# Antibody variants against bis(5'-nucleosyl)-tetraphosphatase [asymmetrical]

The target was bis(5'-nucleosyl)-tetraphosphatase [asymmetrical]: MPTEKSVGAIIYNRGKYLLLHYPQGHWGFPKGHIEKGETHMQTLRREVEEETGLVDLFQVKGFKEVIHYFFRKQGKIVYKEVTYYLFENNETKVTLSDEHDGFDWLPFHEAMARLTFQNAKEVLRKANAFIEESKKV

The starting antibody Fv, numbered sequentially along each chain, was: VH: EVQLVQSGAEVKKPGASVKVSCKASGYTFTDYTMHWVRQAPGQGLEWIGGIIVPIGKPIYRRKFQGRVTMTADTSTSTVYMELSSLRSEDTAVYYCARAKDGTFAYWGQGTLVTVSS VL: DVQVTQSPSSLSASVGDRVTITCRSSQSLTDDDGNNYLSWYLHKPGKAPQLLIYEGSNLYSGVPDRFSGSGSGTDFTLTISSLQPEDFATYYCMQNNVRPRTFGQGTKVEIK

Modelled complex:
């Protein structure tokens, strides 16, 4: 069974999360395939810069969430794995690539309502809980 | 119940402008994108553009760029499409359609716009 | 722009016939996650279009199960297993993988 792997970035800035609107019509996080020879961090920094123009990203250490699912591609069932990492960022200026037609910075509850896919909502919930717990320390 | 109710038929001369309204009800207006699709007599369906209501951002088909303006009024849950510099080939039925995940499950009843001298 | 071409442009059929309409795209409509950005609509004169199939093969709520969609990549098919009197209409496919959204030219299904 073929396996495909991607990485995604949850980007947090002063209480708000970055969501992107895709031409296909859904809201989600920046995400991309791992290219040959890239680490996860190399992929994420490349994909986030290409999609949003953001470069000043500080990884929130200790957060890593993996999503698994199956889909059909060319008549075959594919196992998909997406690993999400959490970043803080000090910039709000976003310059979208042609791959996206909108963005928004949203507080947790608004971001939860805006996200299209349930697995992305679950990852956001975990990311927000992680941030809230780290503030207590 | 989701409803999209459009303004009535219009007759215009070449060079004029038309503004078609689409009033939405039965859902959270600011959660979705509203699109416009037209059908000229004897022709197929043609996408014109859409507006991402939650961020107020229109996206236009290049063919219409410079002649079309799409806006949303959240206080009345109404989307507008204005088409300027009208030509006879703009004669069509214009539909608004609500998109979730990019497909058009809900449509307005259509507005006939006739451009004739 | 992505071109989407339907075949046939028109057909004549009788109630009870199996009808197959194809939609061919100039580039793949399947993304890296396996989503198919192709939908099918029914359109009758004087009425708004109706969604039948979304994401290539998913039957929209309230649409009779005689309608089915299949395919991936560049080739998609709408099938009506047993044509009913209310099914005489023009059918359109639409792609939403890339901007601009584009419709096929339409397939008119007429009574024989």
């Amino acid at each position: 069974m073929p396996t495909e792997k991607s990485v995604g970035a949850i980007i947090y800035n002063r209480g708000k999360y970055l969501l992107l609107h895709y031409p296909q019509g859904h809201w989600g996080f920046p995400k991309g395939h791992i290219e040959k020879g890239e680490t996860h961090m190399q992929t994420l920094r490349r994909e986030v810069e290409e999609e949003t123009g953001l470069v000043d990203l500080f990884q929130v250490k200790g957060f890593k969430e993996v999503i698994h699912y199956f889909f059909r591609k060319q008549g075959k069932i594919v196992y998909k794995e997406v690993t999400y990492y959490l970043f803080e960022n000090n910039e709000t200026k976003v310059t979208l690539s042609d791959e996206h037609d909108g963005f928004d910075w949203l507080p947790f509850h608004e971001a939860m309502a805006r996200l299209t896919f349930q697995n992305a909502k679950e990852v956001l919930r975990k990311a927000n809980a992680f941030i809230e717990e780290s503030k207590k320390v | 119940e989701v409803q999209l109710v459009q303004s009535g038929a219009e007759v215009k001369k070449p060079g004029a402008s038309v503004k078609v309204s689409c009033k939405a009800s039965g859902y959270t207006f600011t959660d979705y994108t509203m699109h416009w699709v037209r059908q000229a007599p004897g022709q197929g369906l043609e996408w014109i553009g859409g507006i991402i209501v939650p961020i107020g951002k229109p996206i236009y088909r290049r063919k219409f760029q410079g002649r079309v303006t799409m806006t949303a009024d959240t206080s009345t849950s109404t989307v507008y499409m204005e088409l300027s510099s009208l030509r006879s080939e703009d004669t069509a039925v214009y539909y608004c359609a609500r998109a979730k995940d990019g497909t058009f499950a809900y449509w307005g009843q259509g507005t006939l716009v006739t451009v004739s001298s | 722009d992505v071109q989407v071409t339907q075949s046939p442009s028109s057909l004549s059929a009788s109630v009870g016939d199996r009808v197959t309409i194809t939609c061919r795209s100039s580039q793949s409509l399947t993304d890296d996650d396996g989503n198919n950005y192709l939908s099918w609509y029914l359109h009758k004169p004087g009425k708004a279009p109706q969604l039948l199939i979304y994401e290539g093969s998913n039957l929209y709520s309230g649409v009779p199960d005689r309608f089915s969609g299949s395919g991936s990549g560049t080739d998609f098919t709408l099938t009506i297993s047993s044509l009913q009197p209310e099914d005489f209409a023009t059918y359109y496919c639409m792609q939403n993988n890339v901007r601009p959204r584009t419709f096929g030219q339409g397939t008119k299904v007429e009574i024989k």

Every structure and outcome here was predicted by a model, and none was tested experimentally.

## VL Y37N

The first variant, VL Y37N, ranked far worse than the starting design, which remained the incumbent. The tyrosine had rested against target Q24, and with asparagine the model could not place the antibody reliably. The ring probably supplied a surface that a short amide could not match.

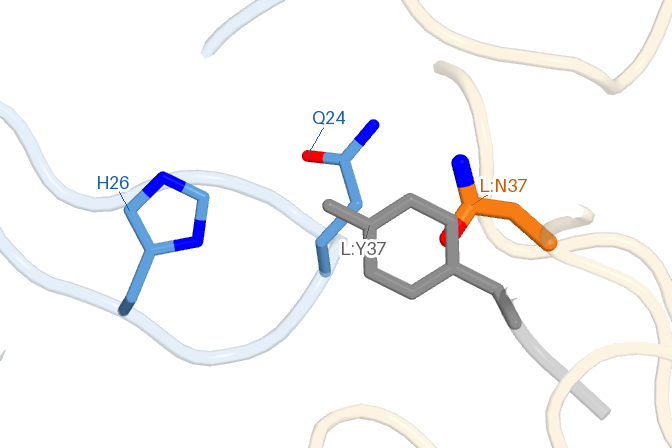
VL Y37N near target Q24 and H26, with the old side chain gray, the new one orange and target residues blue. Each close-up shows one of several predicted models, with close polar atoms joined by dashes; the text counts only contacts that most of the models share.

## VL G34I

The calculation strongly disfavored VL G34I. Glycine had only grazed target F71 and R72, yet isoleucine left the binding geometry uncertain. This loop may need glycine's small size or backbone freedom.

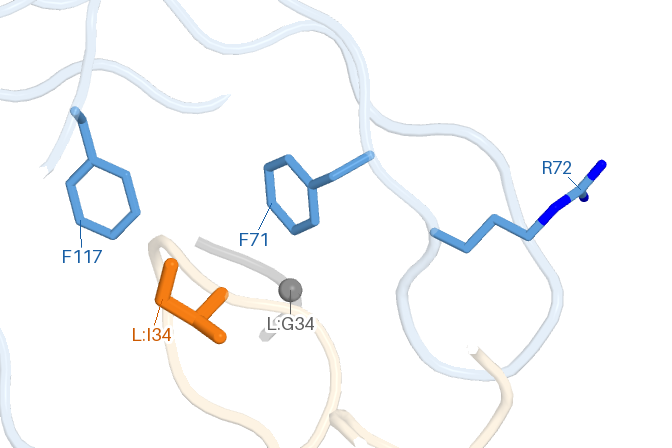
VL G34I laid onto the earlier design's pose, beside target F71, R72 and F117.

## VH T33D

VH T33D scored above the starting design and became the incumbent. Where threonine had brushed target H21, aspartate formed a hydrogen bond with it. A carboxylate is a good acceptor for a histidine ring's NH, which plausibly explains the gain.

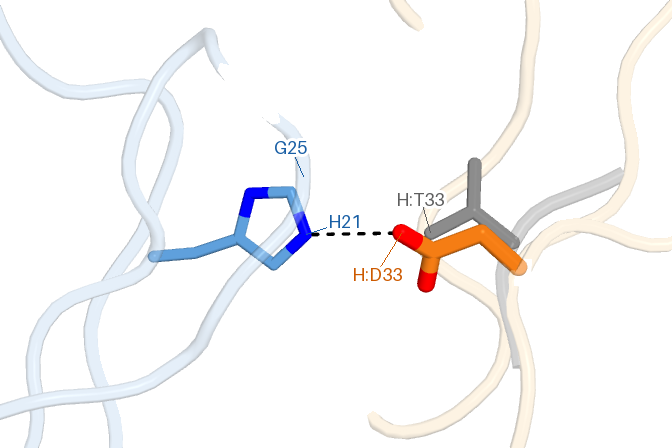
VH T33D with target H21 and G25.

## VL D32E

VL D32E ranked about level with the incumbent and was not kept. Aspartate had sat near the similarly negative target E4, whereas glutamate lay against target H33. The backbone hydrogen bond to target K80 survived, and may matter more than the side chain.

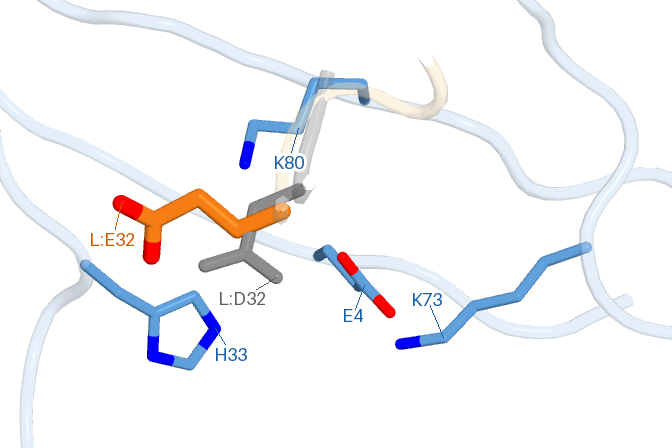
VL D32E among target E4, H33, K73 and K80.

## VL D32N and VL N96S

Pairing VL D32N with VL N96S left the ranking essentially unchanged, so the incumbent stayed. VL N32 removed the charge near target E4, met target H33 and kept the bond to target K80. VL S96 gave up a hydrogen bond to the target Q24 backbone, and VH K57 stopped leaning on target D101. Gains and losses may have cancelled, or all been small.

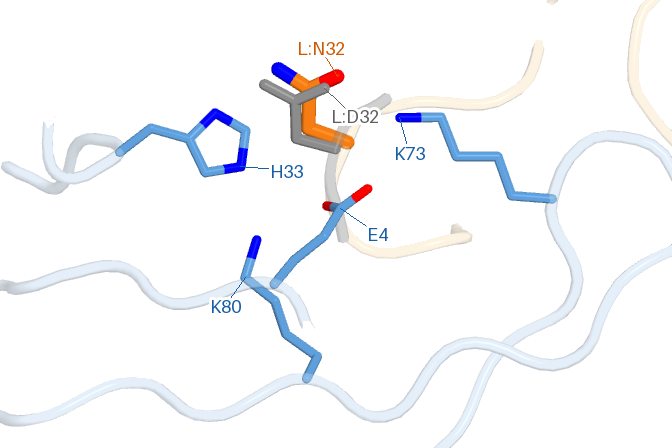
VL D32N among target E4, H33, K73 and K80.

## VL D33T

VL D33T scored about the same as the incumbent and was set aside. Aspartate had formed salt bridges with target K31 and K80 and a hydrogen bond with target Y69. Threonine held only Y69, through a backbone hydrogen bond, though a new bond between VL D32 and target H33 perhaps compensated.

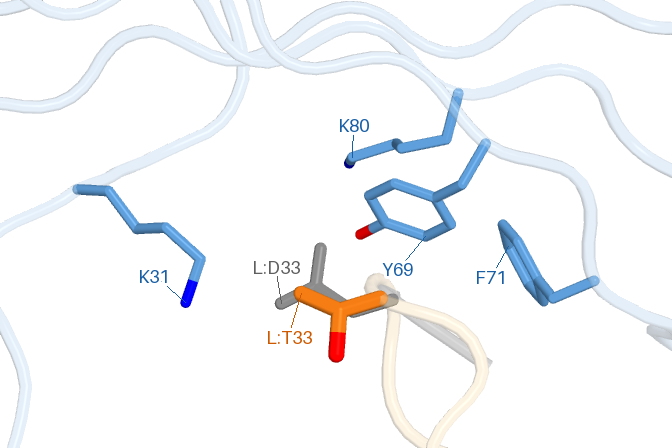
VL D33T with target K31, Y69, F71 and K80.

## VL D33I

With VL D33I, the antibody was less likely to bind than the incumbent, by the model. Isoleucine touched target K31, Y69 and K80 without any of aspartate's polar bonds. Since threonine had shed the salt bridges harmlessly, the likelier problem was a wholly nonpolar side chain in polar surroundings.

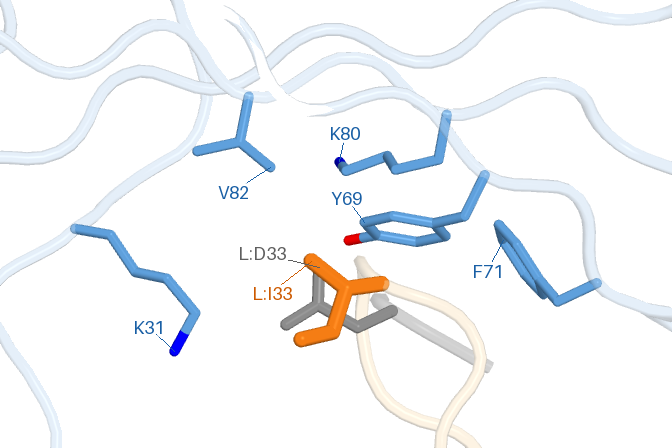
VL D33I with target K31, Y69, F71, K80 and V82.

## VH I55E

VH I55E scored far below the incumbent. Isoleucine had nestled against target W27, G102 and D104; glutamate lost that fit and brought a negative charge close to D104. The antibody shifted, gaining some VL contacts but breaking the links from VH K57 to target D101 and VL D32 to target K80. Repulsion and lost hydrophobic contact probably both contributed.

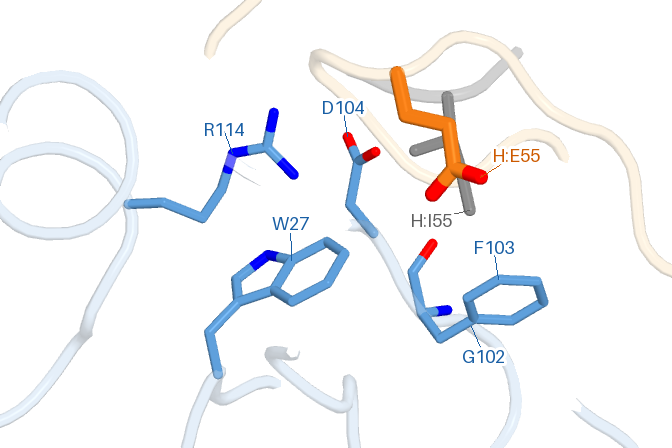
VH I55E near target W27, G102 and D104.

## VH D101L and VL R101V

The calculation was roughly indifferent to VH D101L with VL R101V, and neither was kept. Aspartate had made only faint contact, while leucine reached target H26 and F117 and bonded backbone to backbone with target Q24. Valine lost arginine's hydrogen bond to Q24, and VL N96 lost its own. With VH G102 and VL R99 gaining bonds to the same target loop, this looked like an even trade.

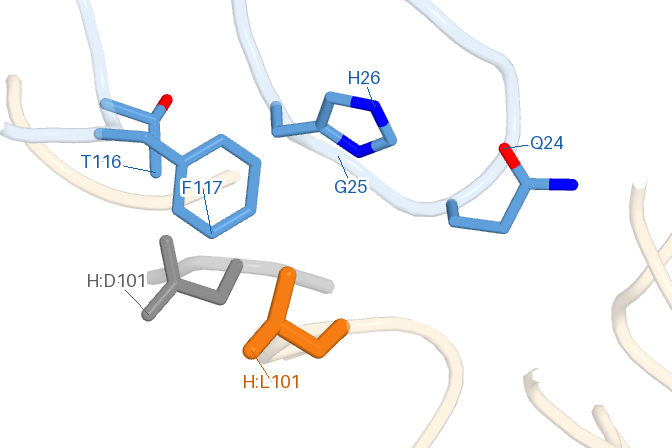
VH D101L with target Q24, H26, T116 and F117.

## VH P54T and VL N96R

The variant carrying VH P54T and VL N96R ranked worse than the incumbent. Threonine kept proline's contact with target R114 and added a hydrogen bond, while arginine preserved the bond to the target Q24 backbone. These contacts do not explain the decline, and neither replacement was tested alone.

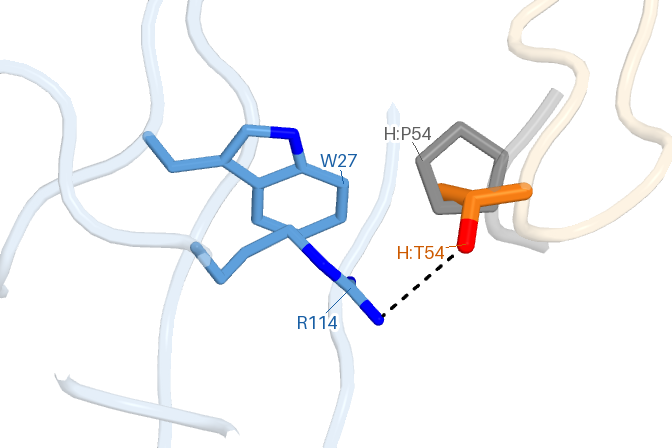
VH P54T beside target W27 and R114.

## VH K57T and VH A105D

Together, VH K57T and VH A105D were favored by the calculation and joined VH T33D in the incumbent. Lysine had lain along target D101 and bonded to its backbone, whereas threonine scarcely reached it. VH position 105 had no stable target contact before or after. The contacts offer no clear reason for the gain, and the credit cannot be divided.

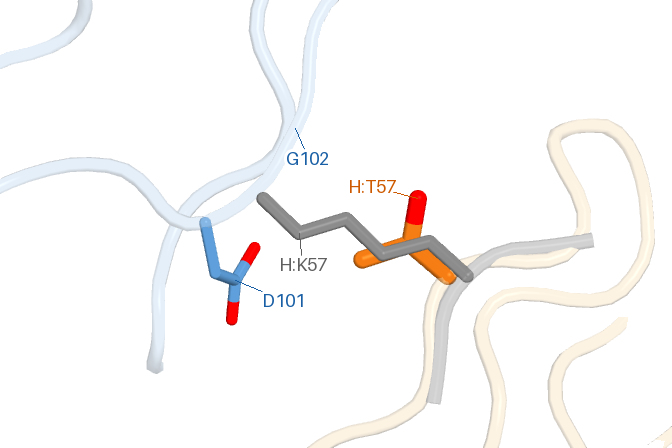
VH K57T beside target D101 and G102.

## VL Y37N and VL R101L

Combining VL Y37N with VL R101L produced a variant that ranked far worse than the new incumbent. Tyrosine's contact with target Q24 and H26 dwindled to a light touch on Q24, and leucine lost arginine's bond to the Q24 backbone. VL D33 also lost its bonds to target Y69 and K80. Given its earlier result, VL Y37N may have been enough to cause the drop.

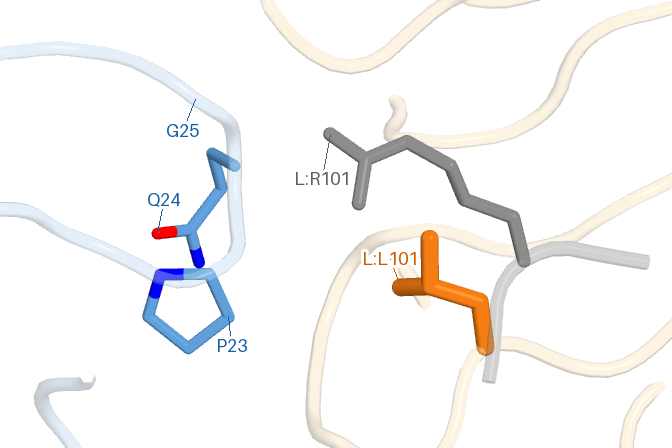
VL R101L with target P23, Q24 and G25.

## VL G34K

By the model, VL G34K was far less likely to bind than the incumbent. Glycine had skimmed target F71; lysine reached target K73, but VL D32 lost its backbone bond to target K80. As with isoleucine, adding a side chain seemed to disturb the loop.

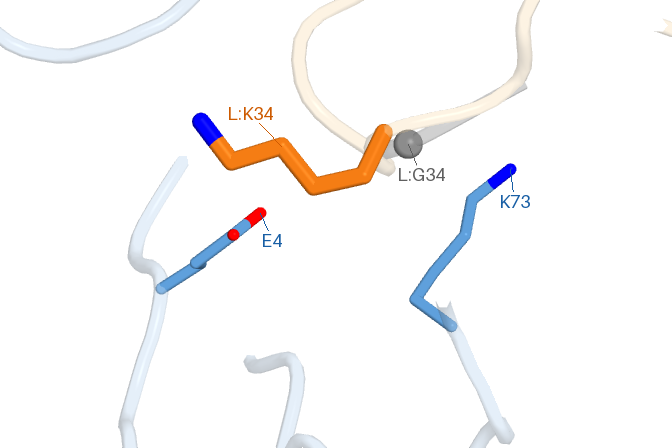
VL G34K near target E4 and K73, with the old binder laid onto the new pose.

## VH G102A and VL D33T

VH G102A with VL D33T was strongly disfavored relative to the incumbent. Alanine turned glycine's glancing contact into a backbone hydrogen bond with target Q24, but neighboring VH D101 lost contact with target T116. Threonine merely rested against target Y69, without aspartate's salt bridges or hydrogen bond. VL D33T had been neutral in an earlier incumbent, which casts suspicion on the alanine or the combination.

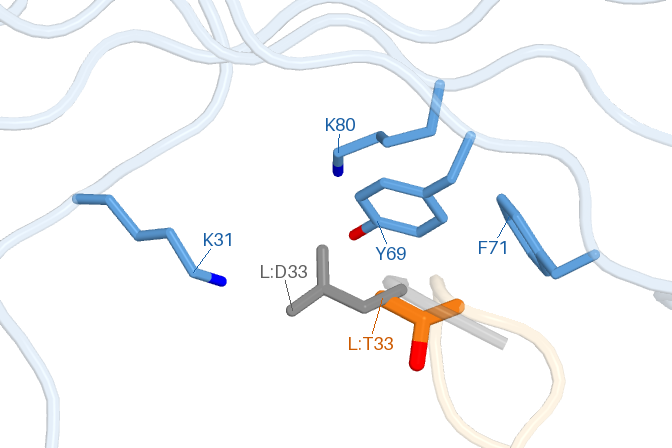
VL D33T beside target K31, Y69, F71 and K80.

## VH I55L

VH I55L ranked better than the incumbent and was carried forward. Like isoleucine, leucine covered target W27, G102 and D104. Elsewhere, VH D31 met target A113, VH K100 bonded to that residue's backbone, and VH D33 settled against target H21, although VH D101 left target T116. Leucine's different branching may have seated VH better while keeping the contact hydrophobic.

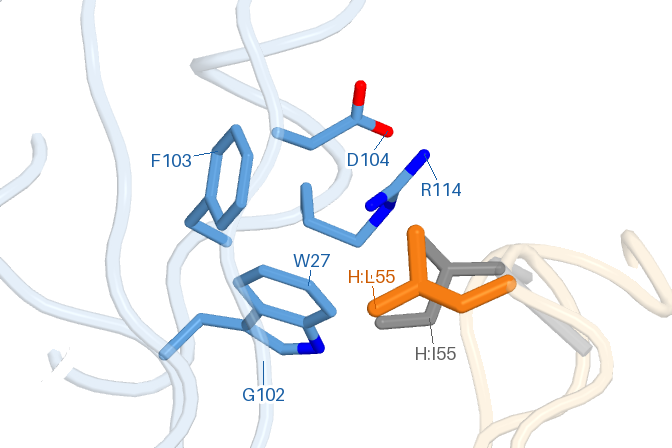
VH I55L near target W27, G102 and D104.

## VH I52L and VH K100Y

The pair VH I52L and VH K100Y scored far below the incumbent. Leucine kept isoleucine's contact with target H21 but lost target W27 and D101. Tyrosine made no lasting contact, whereas lysine had hydrogen bonded to target A113, R114 and T116. Either loss could have driven the result.

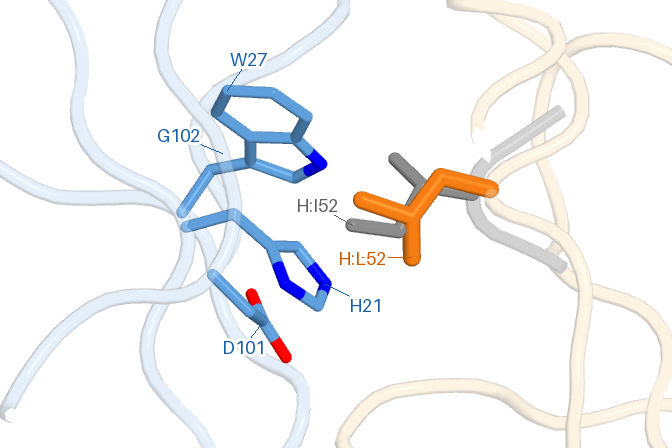
VH I52L with target H21, W27, D101 and G102.

## VH T33D, I55L, K57T and A105D together

The best design overall carried these four VH replacements and ranked far better than the start, with a confidently predicted interface: VH: EVQLVQSGAEVKKPGASVKVSCKASGYTFTDYDMHWVRQAPGQGLEWIGGIIVPLGTPIYRRKFQGRVTMTADTSTSTVYMELSSLRSEDTAVYYCARAKDGTFDYWGQGTLVTVSS VL: DVQVTQSPSSLSASVGDRVTITCRSSQSLTDDDGNNYLSWYLHKPGKAPQLLIYEGSNLYSGVPDRFSGSGSGTDFTLTISSLQPEDFATYYCMQNNVRPRTFGQGTKVEIK

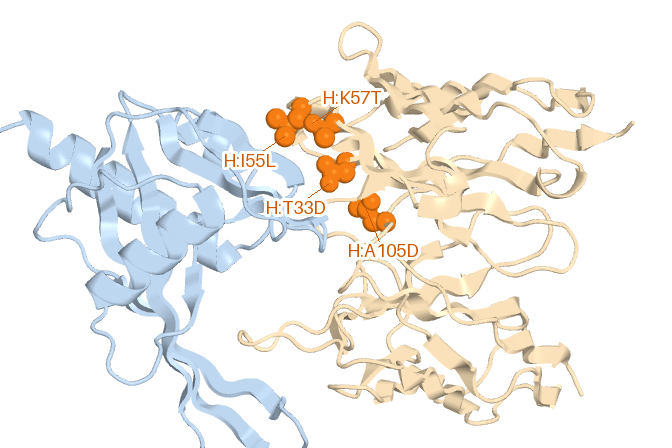
The final complex, with the target pale blue, the binder pale orange and side chains that differ from the start as orange spheres.

For this target, the predictions favored aspartate at VH 33 to pair with target H21, and a hydrophobic side chain at VH 55, preferably leucine, over target W27. VH I52, P54 and K100 also carried this side of the interface and seem worth keeping, although they were changed only in pairs. VH T57 and D105 likewise earned support only as a pair.

In VL, the predictions favored tyrosine at 37 against target Q24 and H26, glycine at 34, and a polar residue at 33 facing target K31, Y69 and K80. VL N96, N97 and R101 supplied hydrogen bonds around target Q24, some of them apparently exchangeable. The choices to avoid, by the model, were a negative charge at VH 55 beside target D104, a bulky residue at VL 34, a nonpolar one at VL 33 and the loss of the ring at VL 37.